The target is a DUF4254 domain-containing protein from Rhodococcus, and the sequence used here may represent just one domain of it.

Target sequence: MHESTLTVHLRAVLQLTQTQIQILAARRERTADPVRLREIADDLEHALGYRDALEQALQDGGAPAERPSARASRLSRCVEQIATSGDGRRVAVLERVLHEQLVDRTRALARLTAAGDHRPVHYWARRYLAHCRSLGEPQPAGGDEPWSVRSR

The site is largely helical. It combines nonpolar residues, such as Leu75, Ile82, Val93 and Val97, with charged ones, such as Arg71, Arg90, Glu100, Asp104 and Arg105. An 86-residue minibinder meets it mainly through its first two helices.

Starting binder: MDDPLKDILIFLIEDLIEEAYKFGSPIDYSEVLNQLKFLFEVVKKYAPDEGDFDTEMKKLIKYLEKKEKIYEKILFDFKKKKKKKK

All structures and binding outcomes here are computed predictions, with no assay behind them. Each round mutates the parent, meaning the best design so far.

## Round 1: Phe23→Leu

Binder Phe23, in helix 1, rests against target Thr5 and Val8. The Phe23→Leu variant is predicted to keep its affinity, and the parent stays. Leucine reaches the same residues, while the binder shifts and its Pro48 meets target Arg89. A smaller nonpolar side chain apparently serves as well as the ring.

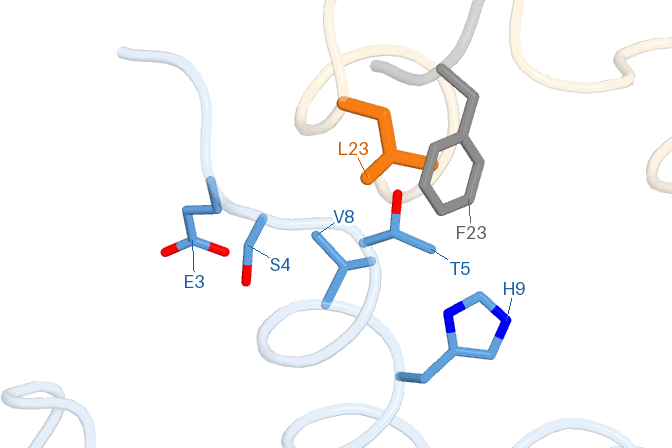
Phe23→Leu near target Thr5 and Val8, with the old side chain gray, the new one orange and target residues blue. Each close-up shows one of several predicted models, with close polar atoms joined by dashes; the text goes by what most predictions agree on, which may be fewer bonds.

## Round 2: Pro4→Lys + Phe11→Val

In binder helix 1, Pro4 contacts target Cys78, Gln81 and Ile82. Binder Phe11 lies against target Gln15, Arg71 and Leu75, with a backbone hydrogen bond to Arg71.

Next to the parent, this variant is predicted to bind far worse, and it is dropped. It has no reliable placement on the target. Lysine brings charge to a mostly nonpolar patch and valine has less reach than phenylalanine, so either could be responsible.

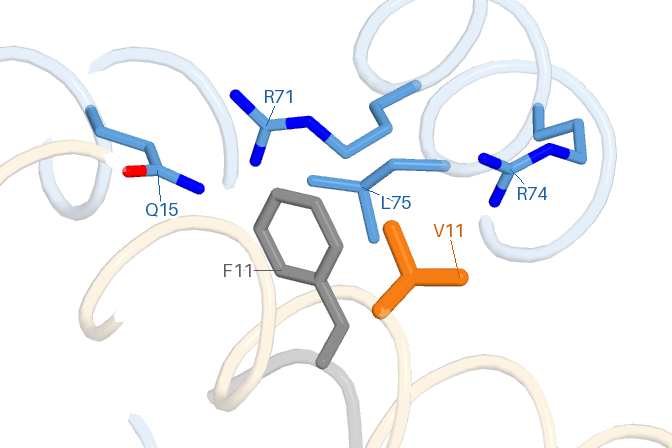
Phe11→Val with target Gln15, Arg71, Arg74 and Leu75.

## Round 3: Leu16→Ala

Binder Leu16, in helix 1, only grazes target Gln101 and Arg105. If alanine is introduced, binding is expected to weaken, so leucine stays. The binding geometry becomes uncertain, which such faint contacts do not explain. Leucine may help support the binder's own fold.

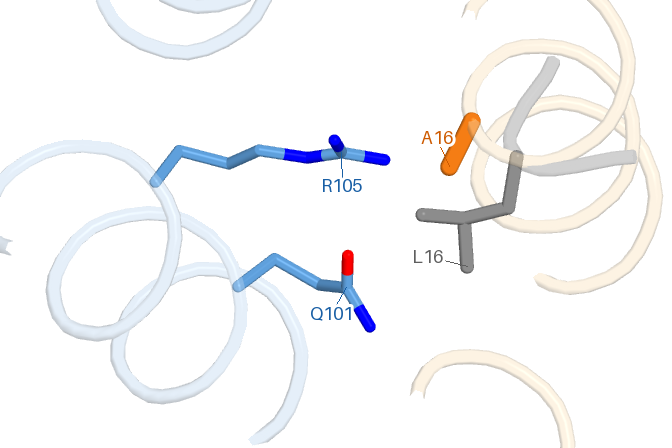
Leu16→Ala with target Gln101 and Arg105.

## Round 4: Lys22→Met + Gln35→His

Binder Lys22, in helix 1, has no consistent target partner, while Gln35 in helix 2 hydrogen-bonds to target Asp104. Predicted binding with this pair worsens, and the parent is retained. No dependable complex emerges. Histidine changes the hydrogen-bonding geometry and methionine removes a charge, but their effects cannot be separated.

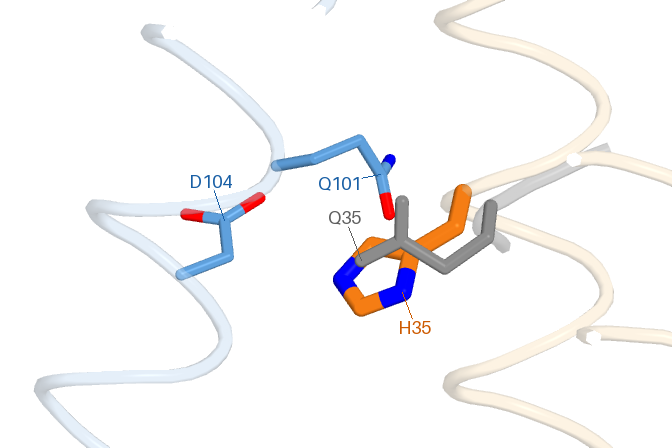
Gln35→His with target Gln101 and Asp104.

## Round 5: Leu16→Phe + Phe23→Tyr

Binder Leu16 brushes target Gln101 and Arg105, and binder Phe23 contacts target Thr5 and Val8. The variant loses predicted affinity and is set aside. Its position on the target is unclear. A ring at 16 may crowd its neighbours, or the added hydroxyl at 23 may fit poorly.

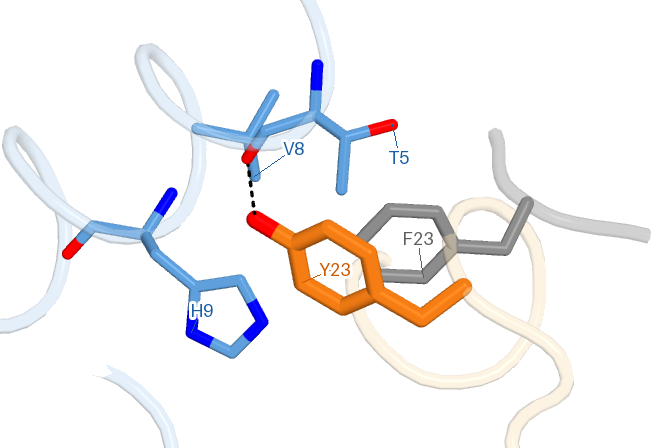
Phe23→Tyr with target Thr5, Val8 and His9.

## Round 6: Asp15→Tyr

Binder Asp15, in helix 1, forms a salt bridge with target Arg71. Compared with the parent, the tyrosine variant binds far worse in the model and is discarded. It finds no convincing bound arrangement. A bulky neutral ring cannot replace a carboxylate's attraction to arginine, which probably accounts for the loss.

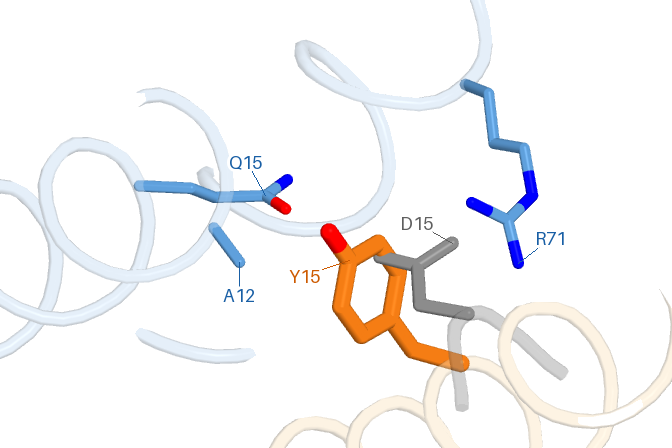
Asp15→Tyr, laid onto the parent's pose, with target Ala12, Gln15 and Arg71.

## Round 7: Asp15→Asn + Val42→Gln

Binder Asp15 pairs with target Arg71, and Val42 in binder helix 2 sits against target Val97. With both mutations, binding is expected to weaken, and neither is kept. The new contacts cannot be assigned reliably. Asparagine preserves aspartate's shape without its charge, while glutamine puts a polar group against a nonpolar one. Both are plausible costs.

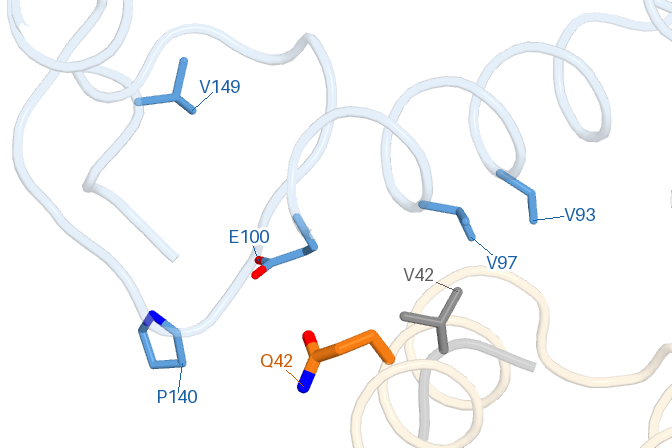
Val42→Gln with target Val93, Val97 and Glu100.

## Round 8: Leu9→Tyr + Leu12→Ile

In binder helix 1, Leu9 contacts target Val97, and Leu12 lightly meets target Leu16, Val97 and Gln101. Modelled binding worsens sharply, leaving the parent in place. The variant has no well-defined docking position. Tyrosine may be too large beside Val97, or isoleucine's branching near the backbone may disturb the helix's fit.

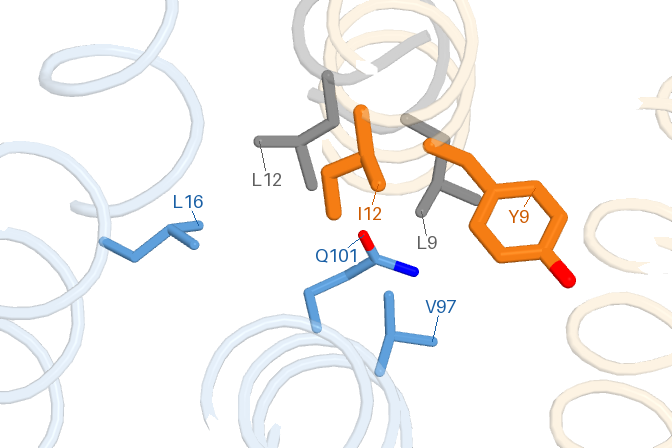
Leu9→Tyr + Leu12→Ile with target Leu16, Val97 and Gln101.

## Round 9: Leu5→His

Binder Leu5, early in helix 1, nestles against target Ile82 and Val93. The histidine variant is predicted to lose affinity and is not retained. Its bound structure is uncertain. These aliphatic partners offer a polar ring no side-chain hydrogen bonds, so burying histidine here is probably costly.

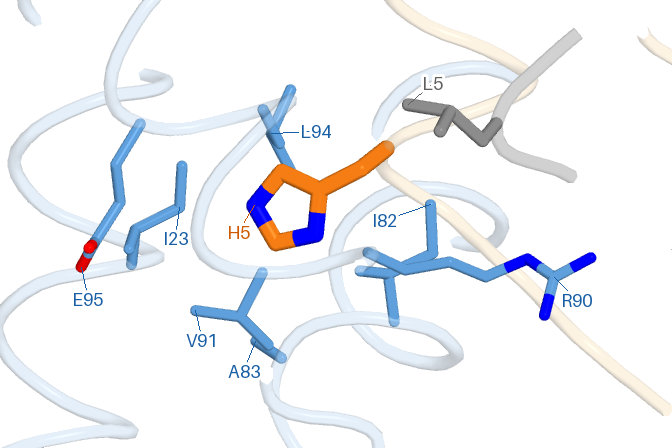
Leu5→His, laid onto the parent's pose, with target Ile82, Arg90 and Leu94.

## Round 10: Asp3→Ile

Binder Asp3, in the loop before helix 1, makes a salt bridge with target Arg90. Next to the parent, the isoleucine variant is computed to bind far worse, so aspartate stays. The model cannot place it with confidence. Losing the charge pair is a likely cause, and aspartate may also stabilize the start of the helix.

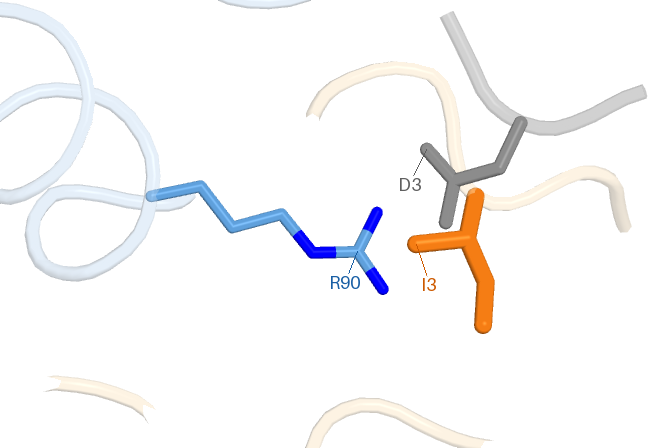
Asp3→Ile with target Arg90.

## Round 11: Asp7→Ile + Phe11→Leu

Binder Asp7, in helix 1, just reaches target Cys78, while binder Phe11 contacts target Gln15, Arg71 and Leu75. If both are replaced, predicted binding stays about the same, and the parent remains.

Ile7 lies against target Arg74 and Cys78. Leu11 contacts target Arg71, Arg74 and Leu75 and preserves the backbone hydrogen bond, while binder Gln35 loses its bond to target Asp104. Position 11 therefore seems not to need a ring, although Ile7 could be compensating.

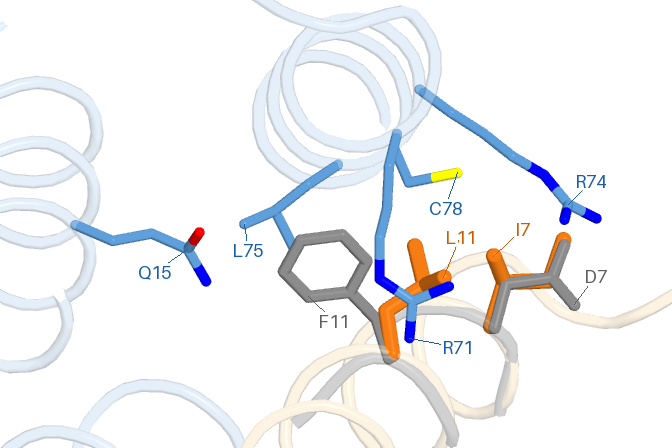
Asp7→Ile + Phe11→Leu with target Arg71, Arg74, Leu75 and Cys78.

## Round 12: Asp3→Phe + Asp15→Gly

These binder aspartates form salt bridges with target Arg90 and Arg71, respectively. Predicted binding worsens greatly, and the pair is dropped. No trustworthy complex results. Removing both charges likely repeats the losses of rounds 6 and 10, and glycine may also loosen helix 1.

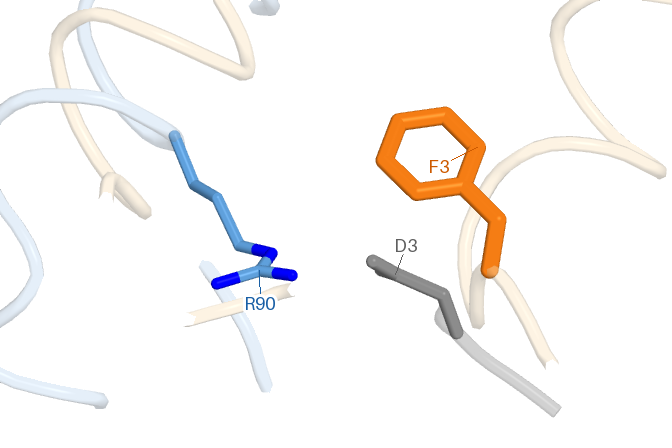
Asp3→Phe, laid onto the parent's pose, with target Arg90.

## Round 13: Glu19→Arg + Phe53→Met

Binder Glu19, in helix 1, forms a salt bridge with target Arg105, while Phe53 in helix 3 has no regular target contact. The variant keeps its predicted affinity and does not replace the parent.

Arg19 rests on target Val8 and Ala12 but brings positive charge near Arg105. Met53 skims target Arg90, and binder Glu31 comes close to the similarly charged target Asp104. New packing may offset the poorer electrostatics, which suggests that this salt bridge is negotiable.

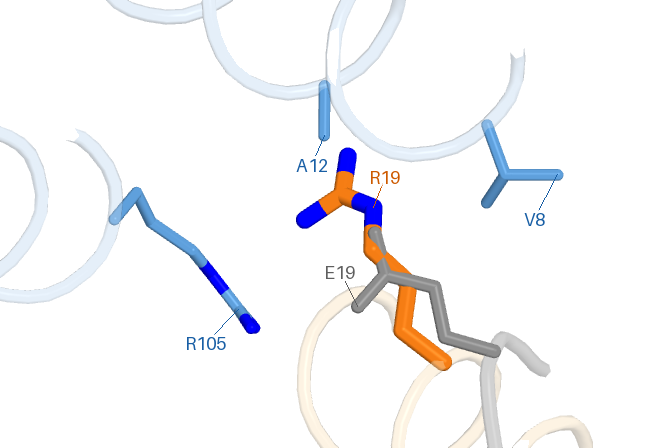
Glu19→Arg with target Val8, Ala12 and Arg105.

## Round 14: Leu5→Arg + Phe11→Ala

Binder Leu5 contacts target Ile82 and Val93, and binder Phe11 covers target Gln15, Arg71 and Leu75. Against the parent, this variant is predicted to bind much worse and is rejected. Its placement is unresolved. Arginine puts charge among nonpolar residues and alanine removes most of a large side chain, so both contact patches may suffer.

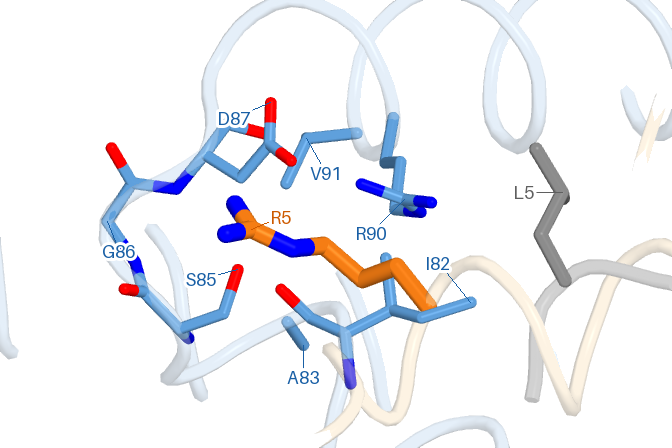
Leu5→Arg, laid onto the parent's pose, with target Ile82, Asp87 and Arg90.

## Round 15: Asn34→Tyr + Tyr46→Ala

In binder helix 2, Asn34 makes no lasting target contact, and Tyr46 leans on target Val93. With both mutations, binding is expected to improve, and this variant becomes the parent.

Tyr34 lies against target Glu100 and hydrogen-bonds to it, while Ala46 makes a backbone hydrogen bond with target Arg89. Binder Val42 gains contact with target Arg96, although binder Leu5 leaves target Ile82 and binder Glu31 approaches target Asp104. The longer side chain at 34 may add a useful contact, and the shorter one at 46 may let the helix settle. Neither can be credited alone.

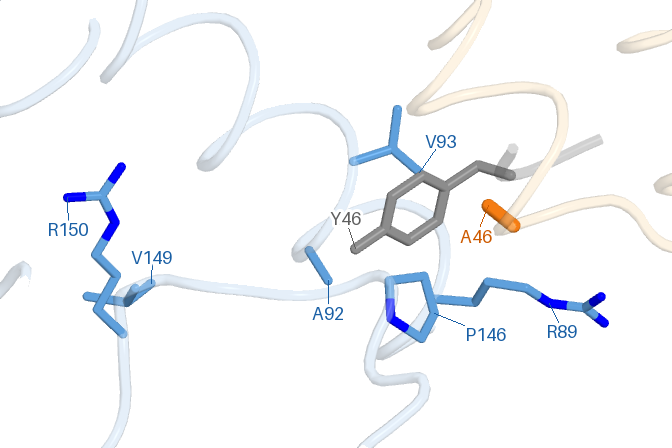
Tyr46→Ala with target Arg89, Ala92 and Val93.

## Round 16: Phe38→Arg

Binder Phe38, in helix 2, lies against target Arg96 and Glu100. Modelled binding with arginine worsens, so phenylalanine stays.

Arg38 forms salt bridges with target Glu100 and Asp104, but sits near the positive target Arg107. Binder Tyr34 also loses its packing and hydrogen bond with Glu100. The new charge pairs apparently do not repay the lost aromatic contacts, a reminder to judge a salt bridge by what it displaces.

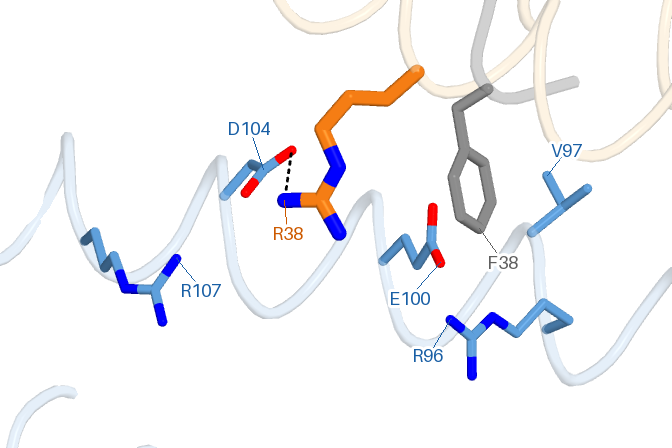
Phe38→Arg with target Arg96, Glu100, Asp104 and Arg107.

## Round 17: Glu31→Arg

Binder Glu31, in helix 2, sits close to target Asp104, placing negative charges together. The arginine variant gains predicted affinity and becomes the parent. Arg31 forms a salt bridge with Asp104, though it is also near target Arg105. Relief of the repulsion between the acids probably helps, and the new attraction may add to it.

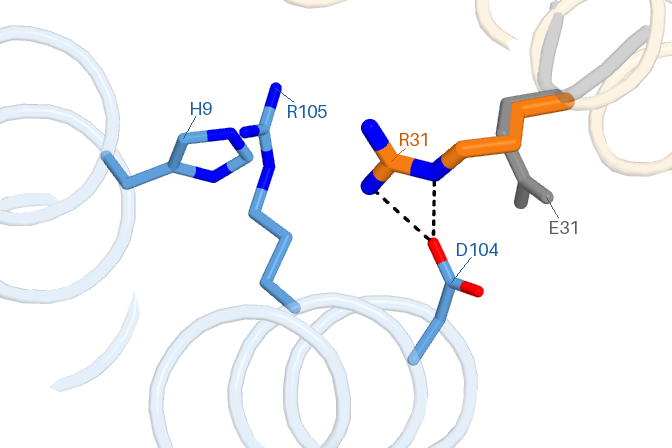
Glu31→Arg with target His9, Asp104 and Arg105.

## Round 18: Arg31→Lys + Gln35→His

Binder Arg31 pairs with target Asp104 and lies near target Arg105. Binder Gln35 now makes only glancing contact with target Glu100, Gln101 and Asp104. Next to the parent, this variant is predicted to bind better, and both mutations are kept.

Lys31 gives up the salt bridge and remains near Arg105. His35 fits against Glu100, Gln101 and Asp104 and hydrogen-bonds to Asp104. Binder Leu5 regains target Ile82, while binder Phe38 loses contact with target Val97. Histidine may be taking over as Asp104's partner, but the mutations are not tested separately. His35 also appeared in the weaker prediction of round 4, so its accompanying mutation or the parent evidently matters.

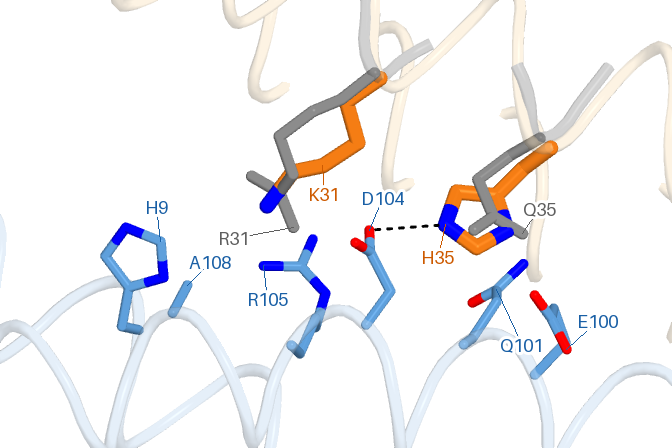
Arg31→Lys + Gln35→His with target Glu100, Gln101, Asp104 and Arg105.

## The overall best design

The round 18 design is the best overall, with a confidently modelled interface and far better predicted binding than the start. Its net changes all lie in helix 2: Glu31→Lys + Asn34→Tyr + Gln35→His + Tyr46→Ala.

Final binder: MDDPLKDILIFLIEDLIEEAYKFGSPIDYSKVLYHLKFLFEVVKKAAPDEGDFDTEMKKLIKYLEKKEKIYEKILFDFKKKKKKKK

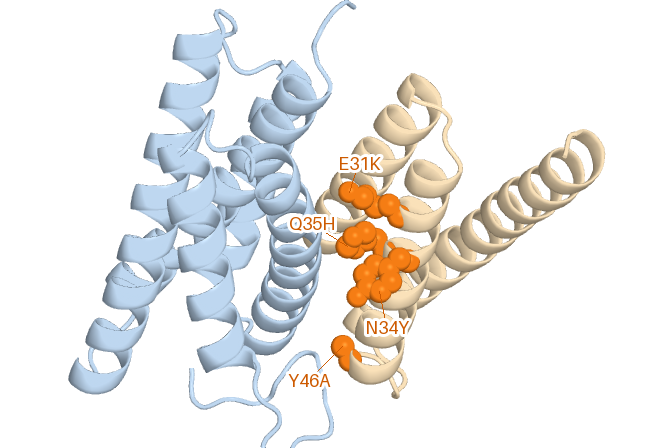
The final complex, with the target pale blue, the binder pale orange and side chains that differ from the start as orange spheres.

## What this target wants

The predictions favor a nonpolar binder face, formed by Pro4, Leu5, Ile8, Leu9, Phe11, Leu39 and Val42, over the target surface around Leu75, Cys78, Ile82, Val93 and Val97. They also favor keeping binder Asp3 and Asp15 opposite target Arg90 and Arg71, and leucine at binder position 16. Binder positions 19 and 23 look more tolerant.

Along helix 2, the favored binder combines a basic residue at 31, Tyr34 and His35 hydrogen-bonding to target Glu100 and Asp104, an aromatic ring at 38 and a small residue at 46. Several of these are supported only in combination.

The predictions argue against polar or charged residues at binder position 5, loss of either of those aspartates, an acid at 31 and arginine at 38. Variants that shrink position 11 to valine or alanine also fare poorly, though each carries another mutation.